The target is a transposon-transfer assisting protein from Stomatobaculum, or possibly one domain of it, and the binder is a nanobody.

Target sequence: MAFSIEERTLIELYSDLESPSLEKVMQNTERNLPAIEDSELVEQLTSLLHKLSALTDADFRKIDFTDIIGY

Starting nanobody: QVKLEESGGGSVQTGGSLRLTCAASGRTSSITAMGWFRQAPGKEREFVSGIKFIPGSTGYADSVKGRFTISRDNAKNTVDLQMNSLKPEDTAIYYCAARVLLVSGRRVALELYWGQGTQVTVSS

Co-folded model of the target and the binder:
């Protein structure tokens, strides 16, 4: 499954700094969603959650973040 | 847009402690993470420690785990780095960094802001 630069940016944003996991990224995203006022961002995150729900843990670990401004 | 000011640097003997503070000002509501990098003479800047505000996650470089602790004060937009058991190898300029989320339409981007740096010198 392919993710756009925006989607991978949002996944990285909600990933824990150490030992990120698919389950935690989805939980972090869901927890923050009610605080977001930008309707287009809400739509993007909702769509992203659906895409993430279709992944295995192994698929998640293959996502490449090297082109996302890291920490 | 975001300005970062470091404080707390200085000189200390091996085994000593220092506490660095970074204060953010300006458009701070878009900050998603803050942290510390360092650069020793002749070396590349390296990650030291960071904290993401959401999900509230912390991280450390292996070389500092167990000795350094990062903490955040939400009310003041500050992060602190408590540095214990300092070694000569910790000598460097320490830079605060803040990562900002930029949203425009469907475009999402991250931007990194840097402080001016504060010198930490650990003598043997």
């Amino acid at each position: 499954m392919a993710f756009s630069i925006e989607e991978r940016t949002l996944i990285e944003l909600y990933s824990d700094l150490e030992s990120p996991s698919l389950e935690k990224v989805m939980q972090n995203t869901e927890r923050n969603l009610p605080a977001i006022e930008d309707s287009e961002l809400v739509e993007q995150l909702t769509s992203l959650l659906h895409k993430l729900s279709a992944l295995t843990d192994a698929d998640f670990r293959k996502i490449d973040f090297t082109d996302i401004i890291g920490y | 847009q975001v300005k970062l000011e470091e404080s707390g640097g200085g000189s200390v003997q091996t085994g000593g402690s220092l506490r660095l503070t970074c204060a953010a000002s300006g458009r701070t509501s878009s900050i998603t993470a803050m942290g510390w990098f360092r650069q020793a003479p002749g070396k590349e800047r390296e990650f030291v420690s960071g904290i993401k505000f959401i999900p509230g996650s912390t991280g450390y470089a292996d070389s500092v785990k167990g000795r350094f602790t990062i903490s955040r004060d939400n009310a003041k937009n500050t992060v602190d780095l408590q540095m214990n058991s300092l070694k000569p190898e910790d000598t460097a300029i320490y830079y605060c960094a803040a990562r900002v989320l930029l949203v425009s339409g469907r475009r999402v981007a991250l931007e990194l802001y840097w402080g001016q740096g504060t010198q930490v010198t650990v003598s043997s």

The site combines a helical face bearing Thr9, Leu10, Leu13 and Tyr14, a loop from Ser15 to Glu18, an acidic stretch around Glu40, and the end of the chain at Tyr71. Nanobody residues are numbered sequentially, not by an antibody scheme. All structures and binding effects here are computed, not measured in a laboratory.

## Mutant 1: L110N

Leu110, in the nanobody's CDR3, rests on the target's Thr9. L110N is predicted to leave binding about the same. The asparagine instead contacts the target's Ile69 and hydrogen-bonds to its backbone, while the binder's Arg99 and Ala97 lose hydrogen bonds to the chain end. The exchange appears even, and leucine stays.

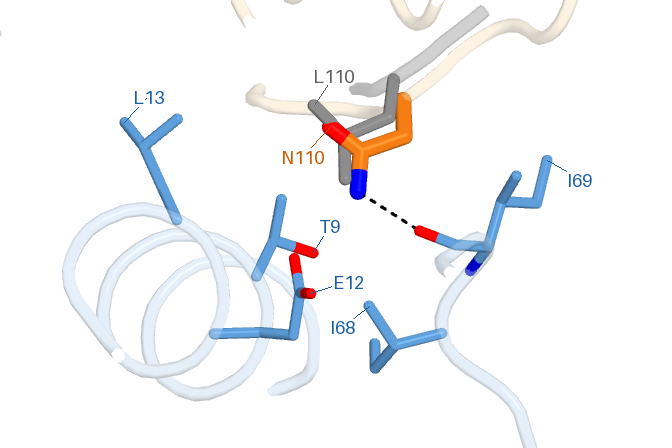
L110N near the target's Thr9 and Ile69, with the old side chain gray, the new one orange and target residues blue. These views use one predicted model apiece and draw its polar contacts as dashes; the description keeps to bonds found in a majority of the models.

## Mutant 2: L101K

Leu101, also in CDR3, lies against the target's Leu13. L101K is predicted to diminish binding sharply, and no reliable bound structure emerges. The likely problem is the cost of burying a charge against a hydrophobic surface.

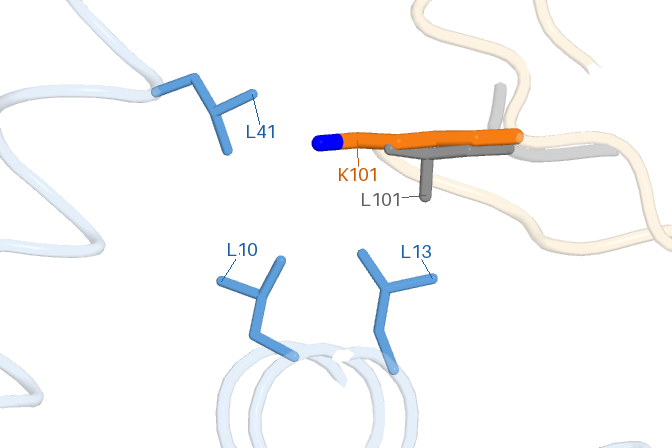
L101K laid onto the earlier design's pose, beside the target's Leu10, Leu13 and Leu41.

## Mutant 3: V108L

Val108 of CDR3 sits on the target's Glu6, Thr9 and Leu10. V108L is predicted to boost binding, making this the best design so far. Leucine touches Glu6 and Leu10 but gains no partner, and the binder's Leu101 slips off Leu13. The longer side chain may fit the helix better, though the contacts alone do not show why.

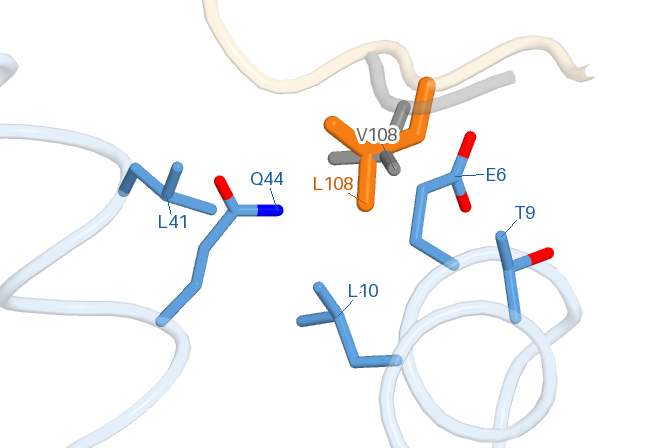
V108L with the target's Glu6, Thr9 and Leu10.

## Mutant 4: V103K

Val103 in CDR3 only grazes the target's Asp38. The prediction for V103K is diminished binding. Lysine forms salt bridges with the target's Asp38 and Glu40 and packs on Leu41, but the binder's Ala97 and Leu112 lose hold of Tyr71. A good charge match may be paid for elsewhere along the loop, and valine stays.

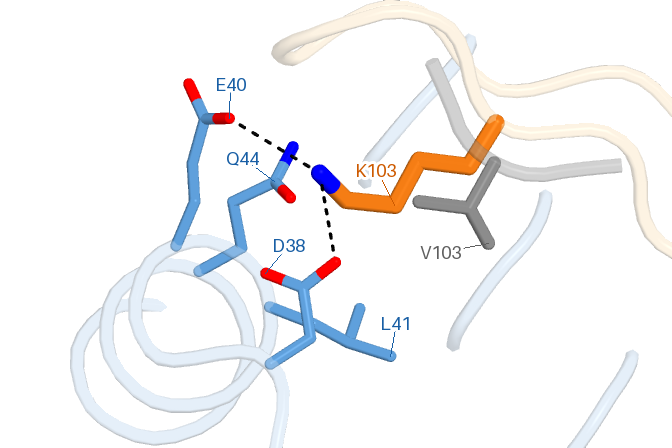
V103K with the target's Asp38, Glu40 and Leu41.

## Mutant 5: G59S

Gly59 of CDR2 makes only glancing contact with the target's Leu17 and Glu18. G59S is predicted to diminish binding severely. Serine packs on Leu17 and hydrogen-bonds to Glu18, yet the binder's Gly35 and Ala97 lose contacts with Tyr71. Even a small side chain here may push the partners out of register.

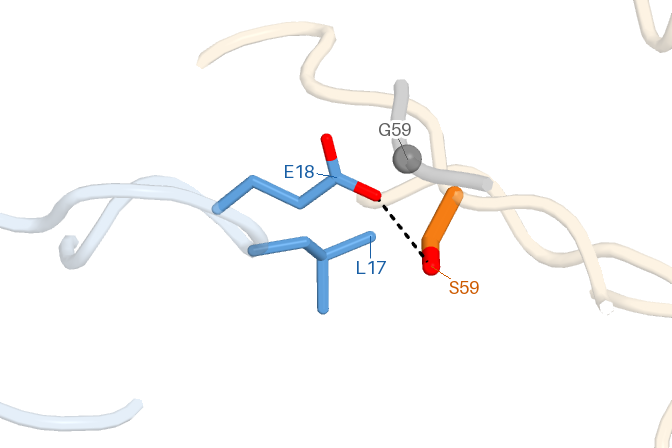
G59S beside the target's Leu17 and Glu18.

## Mutant 6: L112F

Leu112 in CDR3 packs against the target's Ile69 and Tyr71. With L112F, binding is predicted to diminish. The ring meets only the target's Gly70, and the binder's residues 33 to 35 let go of Tyr71. Phenylalanine is probably too bulky to share this space with the tyrosine.

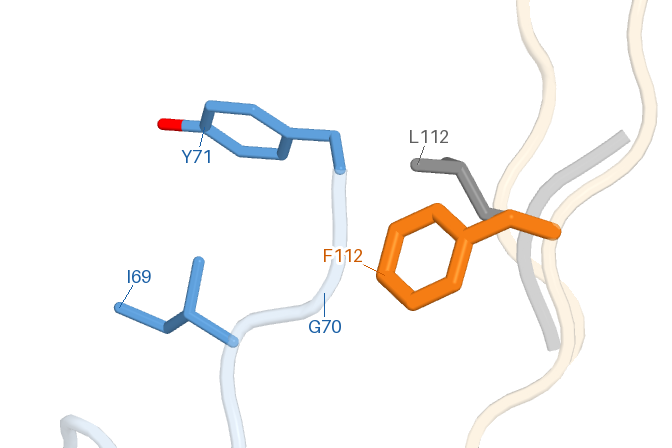
L112F with the target's Ile69, Gly70 and Tyr71.

## Mutant 7: G56D+R107T+L108V

In CDR2, Gly56 has no lasting target contact; in CDR3, Arg107 brushes the target's Glu6, and Leu108 rests on Glu6 and Leu10. Together the mutations are predicted to diminish binding greatly. Their own contacts hardly change, but the binder's residues 33 to 35 release Tyr71, while Leu101 regains Leu13. Undoing V108L may contribute, as may making the binder more negative against an acidic target; these effects cannot be separated.

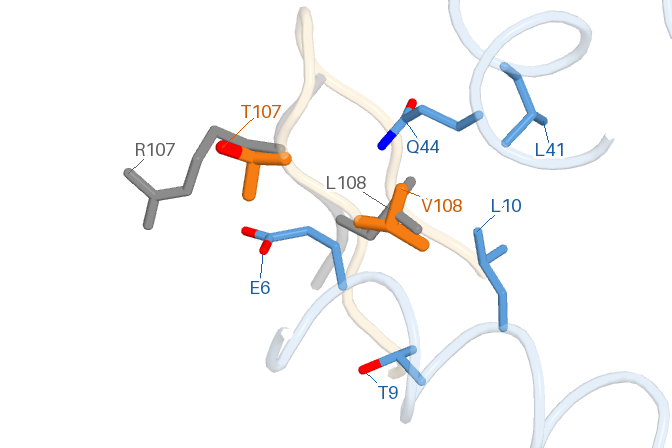
L108V and R107T, with the target's Glu6, Thr9 and Leu10.

## Mutant 8: I54L+G105A+L108F

Ile54 of CDR2 contacts the target's Tyr14 and Asn32. In CDR3, Gly105 skims the target's Glu40 and Gln44, and Leu108 covers Glu6 and Leu10. The combination is predicted to diminish binding drastically, leaving no trustworthy pose. Altered branching, a lost glycine or an oversized ring could each spoil the fit.

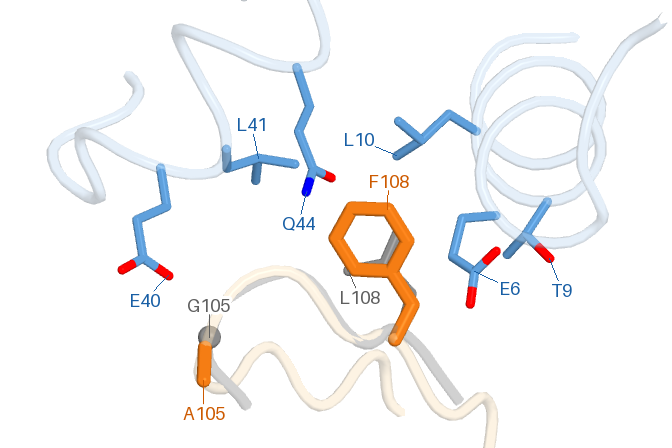
L108F and G105A, with the target's Glu6, Leu10, Glu40 and Gln44.

## Mutant 9: M34W

Met34 in CDR1 hydrogen-bonds through its backbone to the target's Tyr71. M34W is predicted to diminish binding by a wide margin. Tryptophan scarcely reaches Tyr71, and the binder's Gly35 and Ala97 lose their bonds to it too. This side chain usually points into the nanobody core, so extra bulk probably distorts the surface that receives the tyrosine.

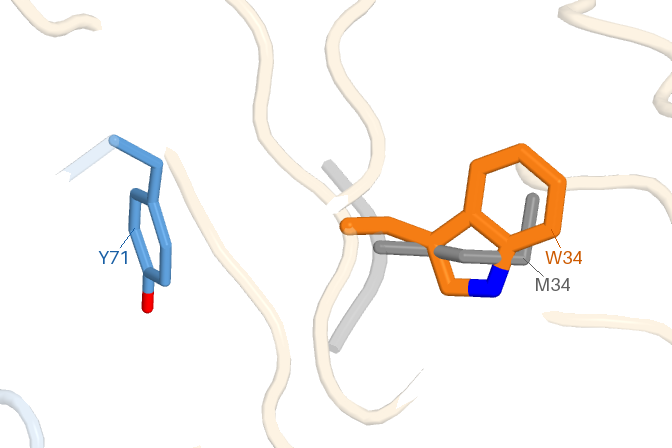
M34W and the target's Tyr71.

## Mutant 10: I51F

Ile51 of CDR2 has only marginal contact with the target's Leu17 and Tyr71. Predicted binding diminishes with I51F. The ring gets no closer to either, while the binder's Ile54 loses Asn32 and Ala97 loses Tyr71. This is another normally inward-facing position, so the damage is plausibly indirect.

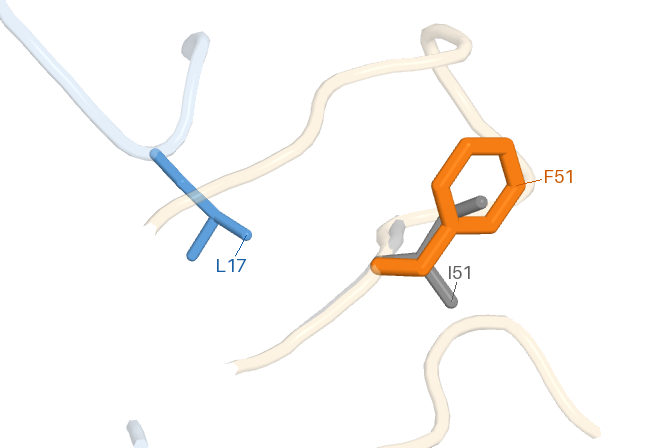
I51F near the target's Leu17.

## Mutant 11: P55I

Pro55 in CDR2 leans on the target's Asn28. P55I is predicted to boost binding and joins V108L in the best design so far. Isoleucine keeps Asn28 and reaches the target's Tyr14, and the binder's Leu101 returns to Leu13. Better hydrophobic coverage seems to outweigh the contacts that the binder's Ala33 and Ala97 lose with Tyr71.

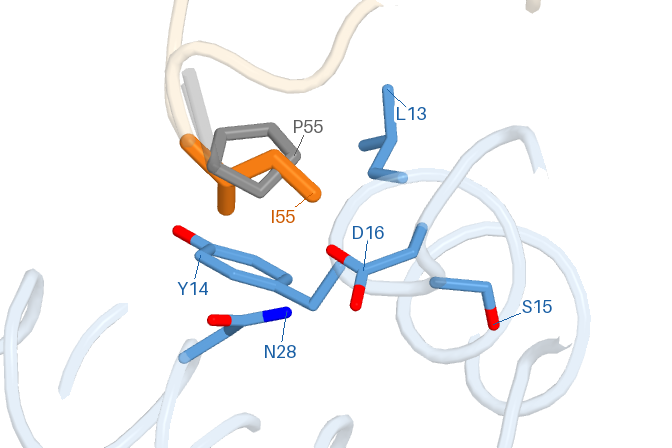
P55I with the target's Tyr14, Asp16 and Asn28.

## Mutant 12: I55L

The newly placed Ile55 spans the target's Tyr14 and Asn28. Its isomer, in I55L, is predicted to diminish binding steeply. Leucine touches the same partners, but the binder's Ile54 shifts from Tyr14 to Leu13 and Leu101 leaves Leu13; a new salt bridge from its Arg106 to Glu40 does not compensate. Shape evidently matters, perhaps because isoleucine, like proline, restricts the backbone more than leucine does.

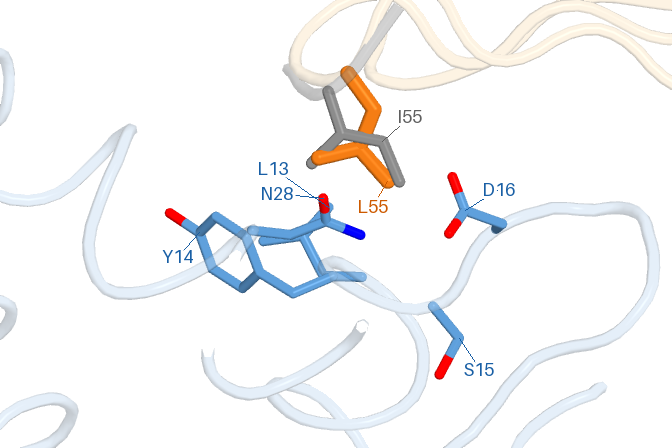
I55L with the target's Leu13, Tyr14 and Asn28.

## Mutant 13: L110D

The binder's Leu110 still rests on the target's Thr9. L110D is predicted to make little difference to binding and is not kept. Aspartate touches Thr9 and Ile69, while the binder's Ala33 picks up Tyr71 and Ile54 picks up Leu13. With asparagine also tolerated, this position does not seem to need a hydrophobic residue.

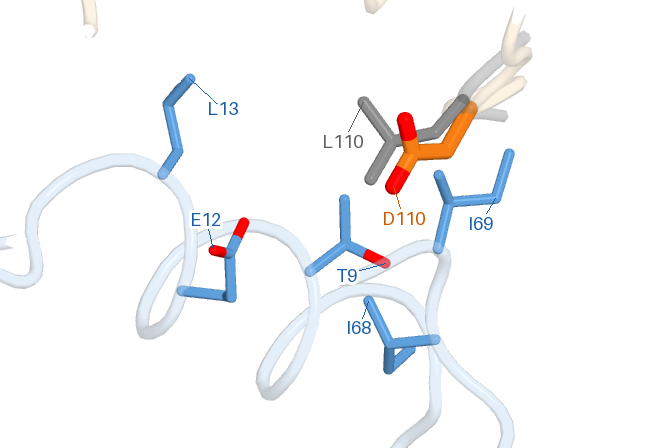
L110D with the target's Thr9, Glu12 and Ile69.

## Mutant 14: T58I+L101F+V103K

Thr58 of CDR2 grazes the target's Leu17 and Glu18; in CDR3, Leu101 sits on the target's Leu13 and Val103 just reaches Asp38. This set is predicted to boost binding, and all three mutations enter the best design so far.

Ile58 stays peripheral, Phe101 spreads across the target's Thr9, Leu10 and Leu13, and Lys103 again pairs with Asp38 and Glu40. The binder's Arg99 gives up its salt bridge to Glu12 for more contact with Ile68 and Ile69. The ring's wider coverage is an attractive explanation, since V103K alone was unfavorable in an earlier background, but no mutant isolates it.

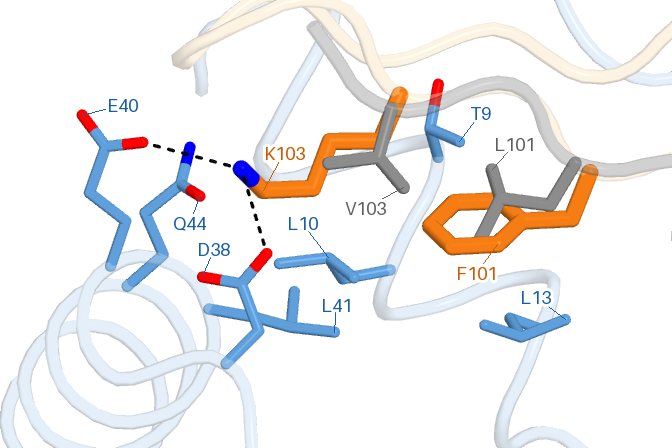
L101F and V103K, with the target's Thr9, Leu10, Leu13, Asp38 and Glu40.

## Mutant 15: K103T+R107K+A109T

Within CDR3, Lys103 bridges to the target's Asp38 and Glu40 and packs on Leu41, while Arg107 and Ala109 brush the target's Glu6 and Thr9, respectively. Predicted binding is essentially unchanged, and the set is not adopted. Thr103 loses the salt bridges, Lys107 remains marginal and Thr109 has no stable contact. The binder's residues 33 to 35 recover Tyr71 as Arg99 releases Ile68 and Ile69. The salt bridges thus look dispensable, though these shifts could mask their value.

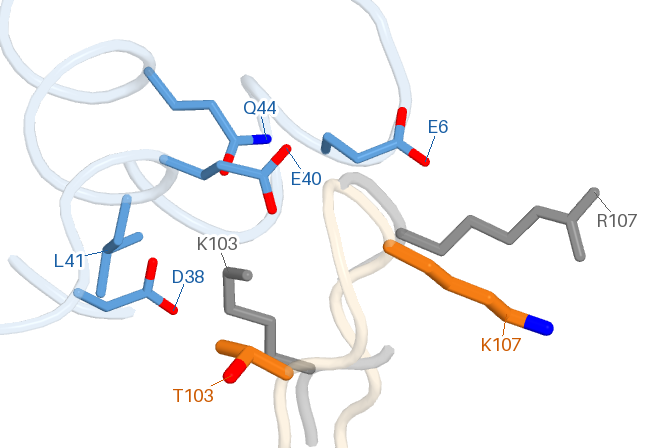
K103T and R107K, with the target's Glu6, Asp38, Glu40 and Leu41.

## Mutant 16: S57E

Ser57 of CDR2 packs on the target's Asp16 and hydrogen-bonds to the backbone of Leu17. S57E is predicted to diminish binding. Glutamate adds a hydrogen bond to the backbone of the target's Glu18 but brings its charge close to Asp16, and the binder's Arg99 loses its bonds to Ile68 and Ile69. Repulsion probably outweighs the added contact.

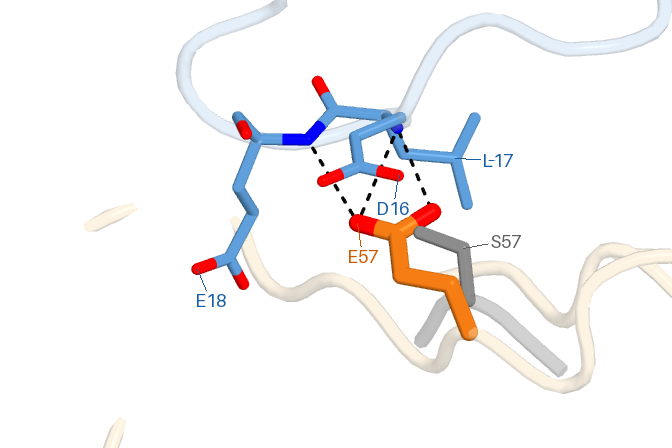
S57E with the target's Asp16, Leu17 and Glu18.

## Mutant 17: L108P

The binder's Leu108 now covers the target's Glu6, Thr9 and Leu10. Diminished binding is predicted for L108P. Proline keeps Glu6 and Leu10, but both it and the binder's Phe101 lose Thr9. The binder's Ile54 also leaves Tyr14, and Arg99 trades Ile68 for Glu12. A shorter, more rigid residue likely seats CDR3 less well on the helix.

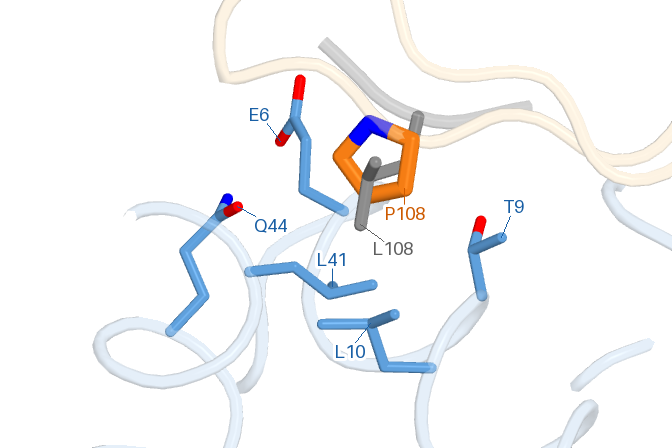
L108P with the target's Glu6, Thr9 and Leu10.

## Mutant 18: S57F+G59K+L110P

In CDR2, Ser57 holds the target's Asp16 and Leu17 and Gly59 skims Leu17 and Glu18; in CDR3, Leu110 touches the target's Thr9 and Glu12. These mutations are predicted to diminish binding heavily, with no dependable complex. Crowding at position 59 would fit the G59S result, but the ring or the proline could also be responsible.

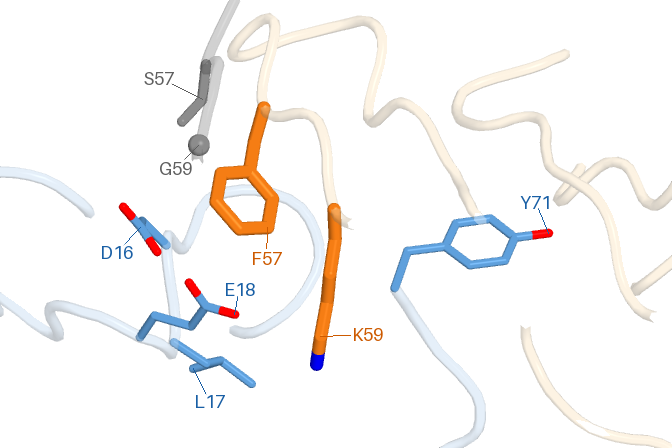
S57F and G59K, with the target's Asp16, Leu17, Glu18 and Tyr71.

## What the target wants

The best design overall is mutant 14, carrying P55I+T58I+L101F+V103K+V108L. It is predicted to bind far better than the starting nanobody, with a confidently modelled interface.

Final nanobody: QVKLEESGGGSVQTGGSLRLTCAASGRTSSITAMGWFRQAPGKEREFVSGIKFIIGSIGYADSVKGRFTISRDNAKNTVDLQMNSLKPEDTAIYYCAARVFLKSGRRLALELYWGQGTQVTVSS

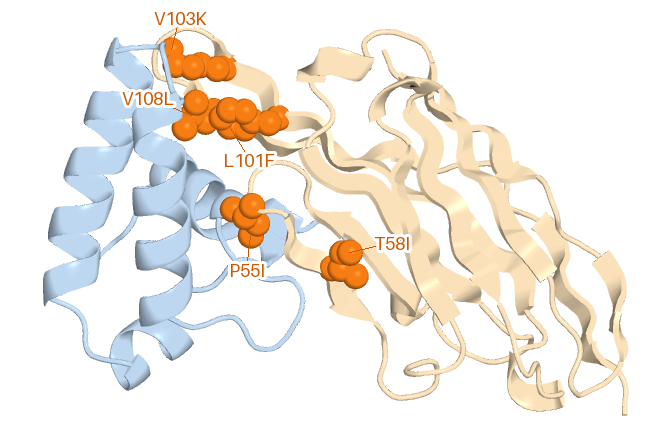
The final complex, with the target pale blue, the binder pale orange and side chains that differ from the start as orange spheres.

The predictions favor well-shaped hydrophobic side chains over the target's helical face: the binder's Phe101 and Leu108 around Thr9, Leu10 and Leu13, and its Ile54 and Ile55 around Tyr14. The binder's Phe37 and Leu112 hold the target's Tyr71, and Arg99 bonds to the backbone nearby. Along the target's Ser15 to Glu18 loop, small residues at binder positions 57 and 59 are favored.

Positive residues complement the target's acids, with the binder's Lys52 on Glu12, Lys65 on Glu18 and Arg106 on Glu43, although none of these was varied. Lys103 has no clear benefit of its own, and position 110 accepts polar replacements.

The predictions argue against lysine at binder position 101, an acid facing the target's Asp16, leucine at 55, proline at 108, any side chain at 59, and aromatic bulk at 34, 51 or 112. A new salt bridge or hydrogen bond is no guarantee of better predicted binding when the rest of the interface has to shift to accommodate it.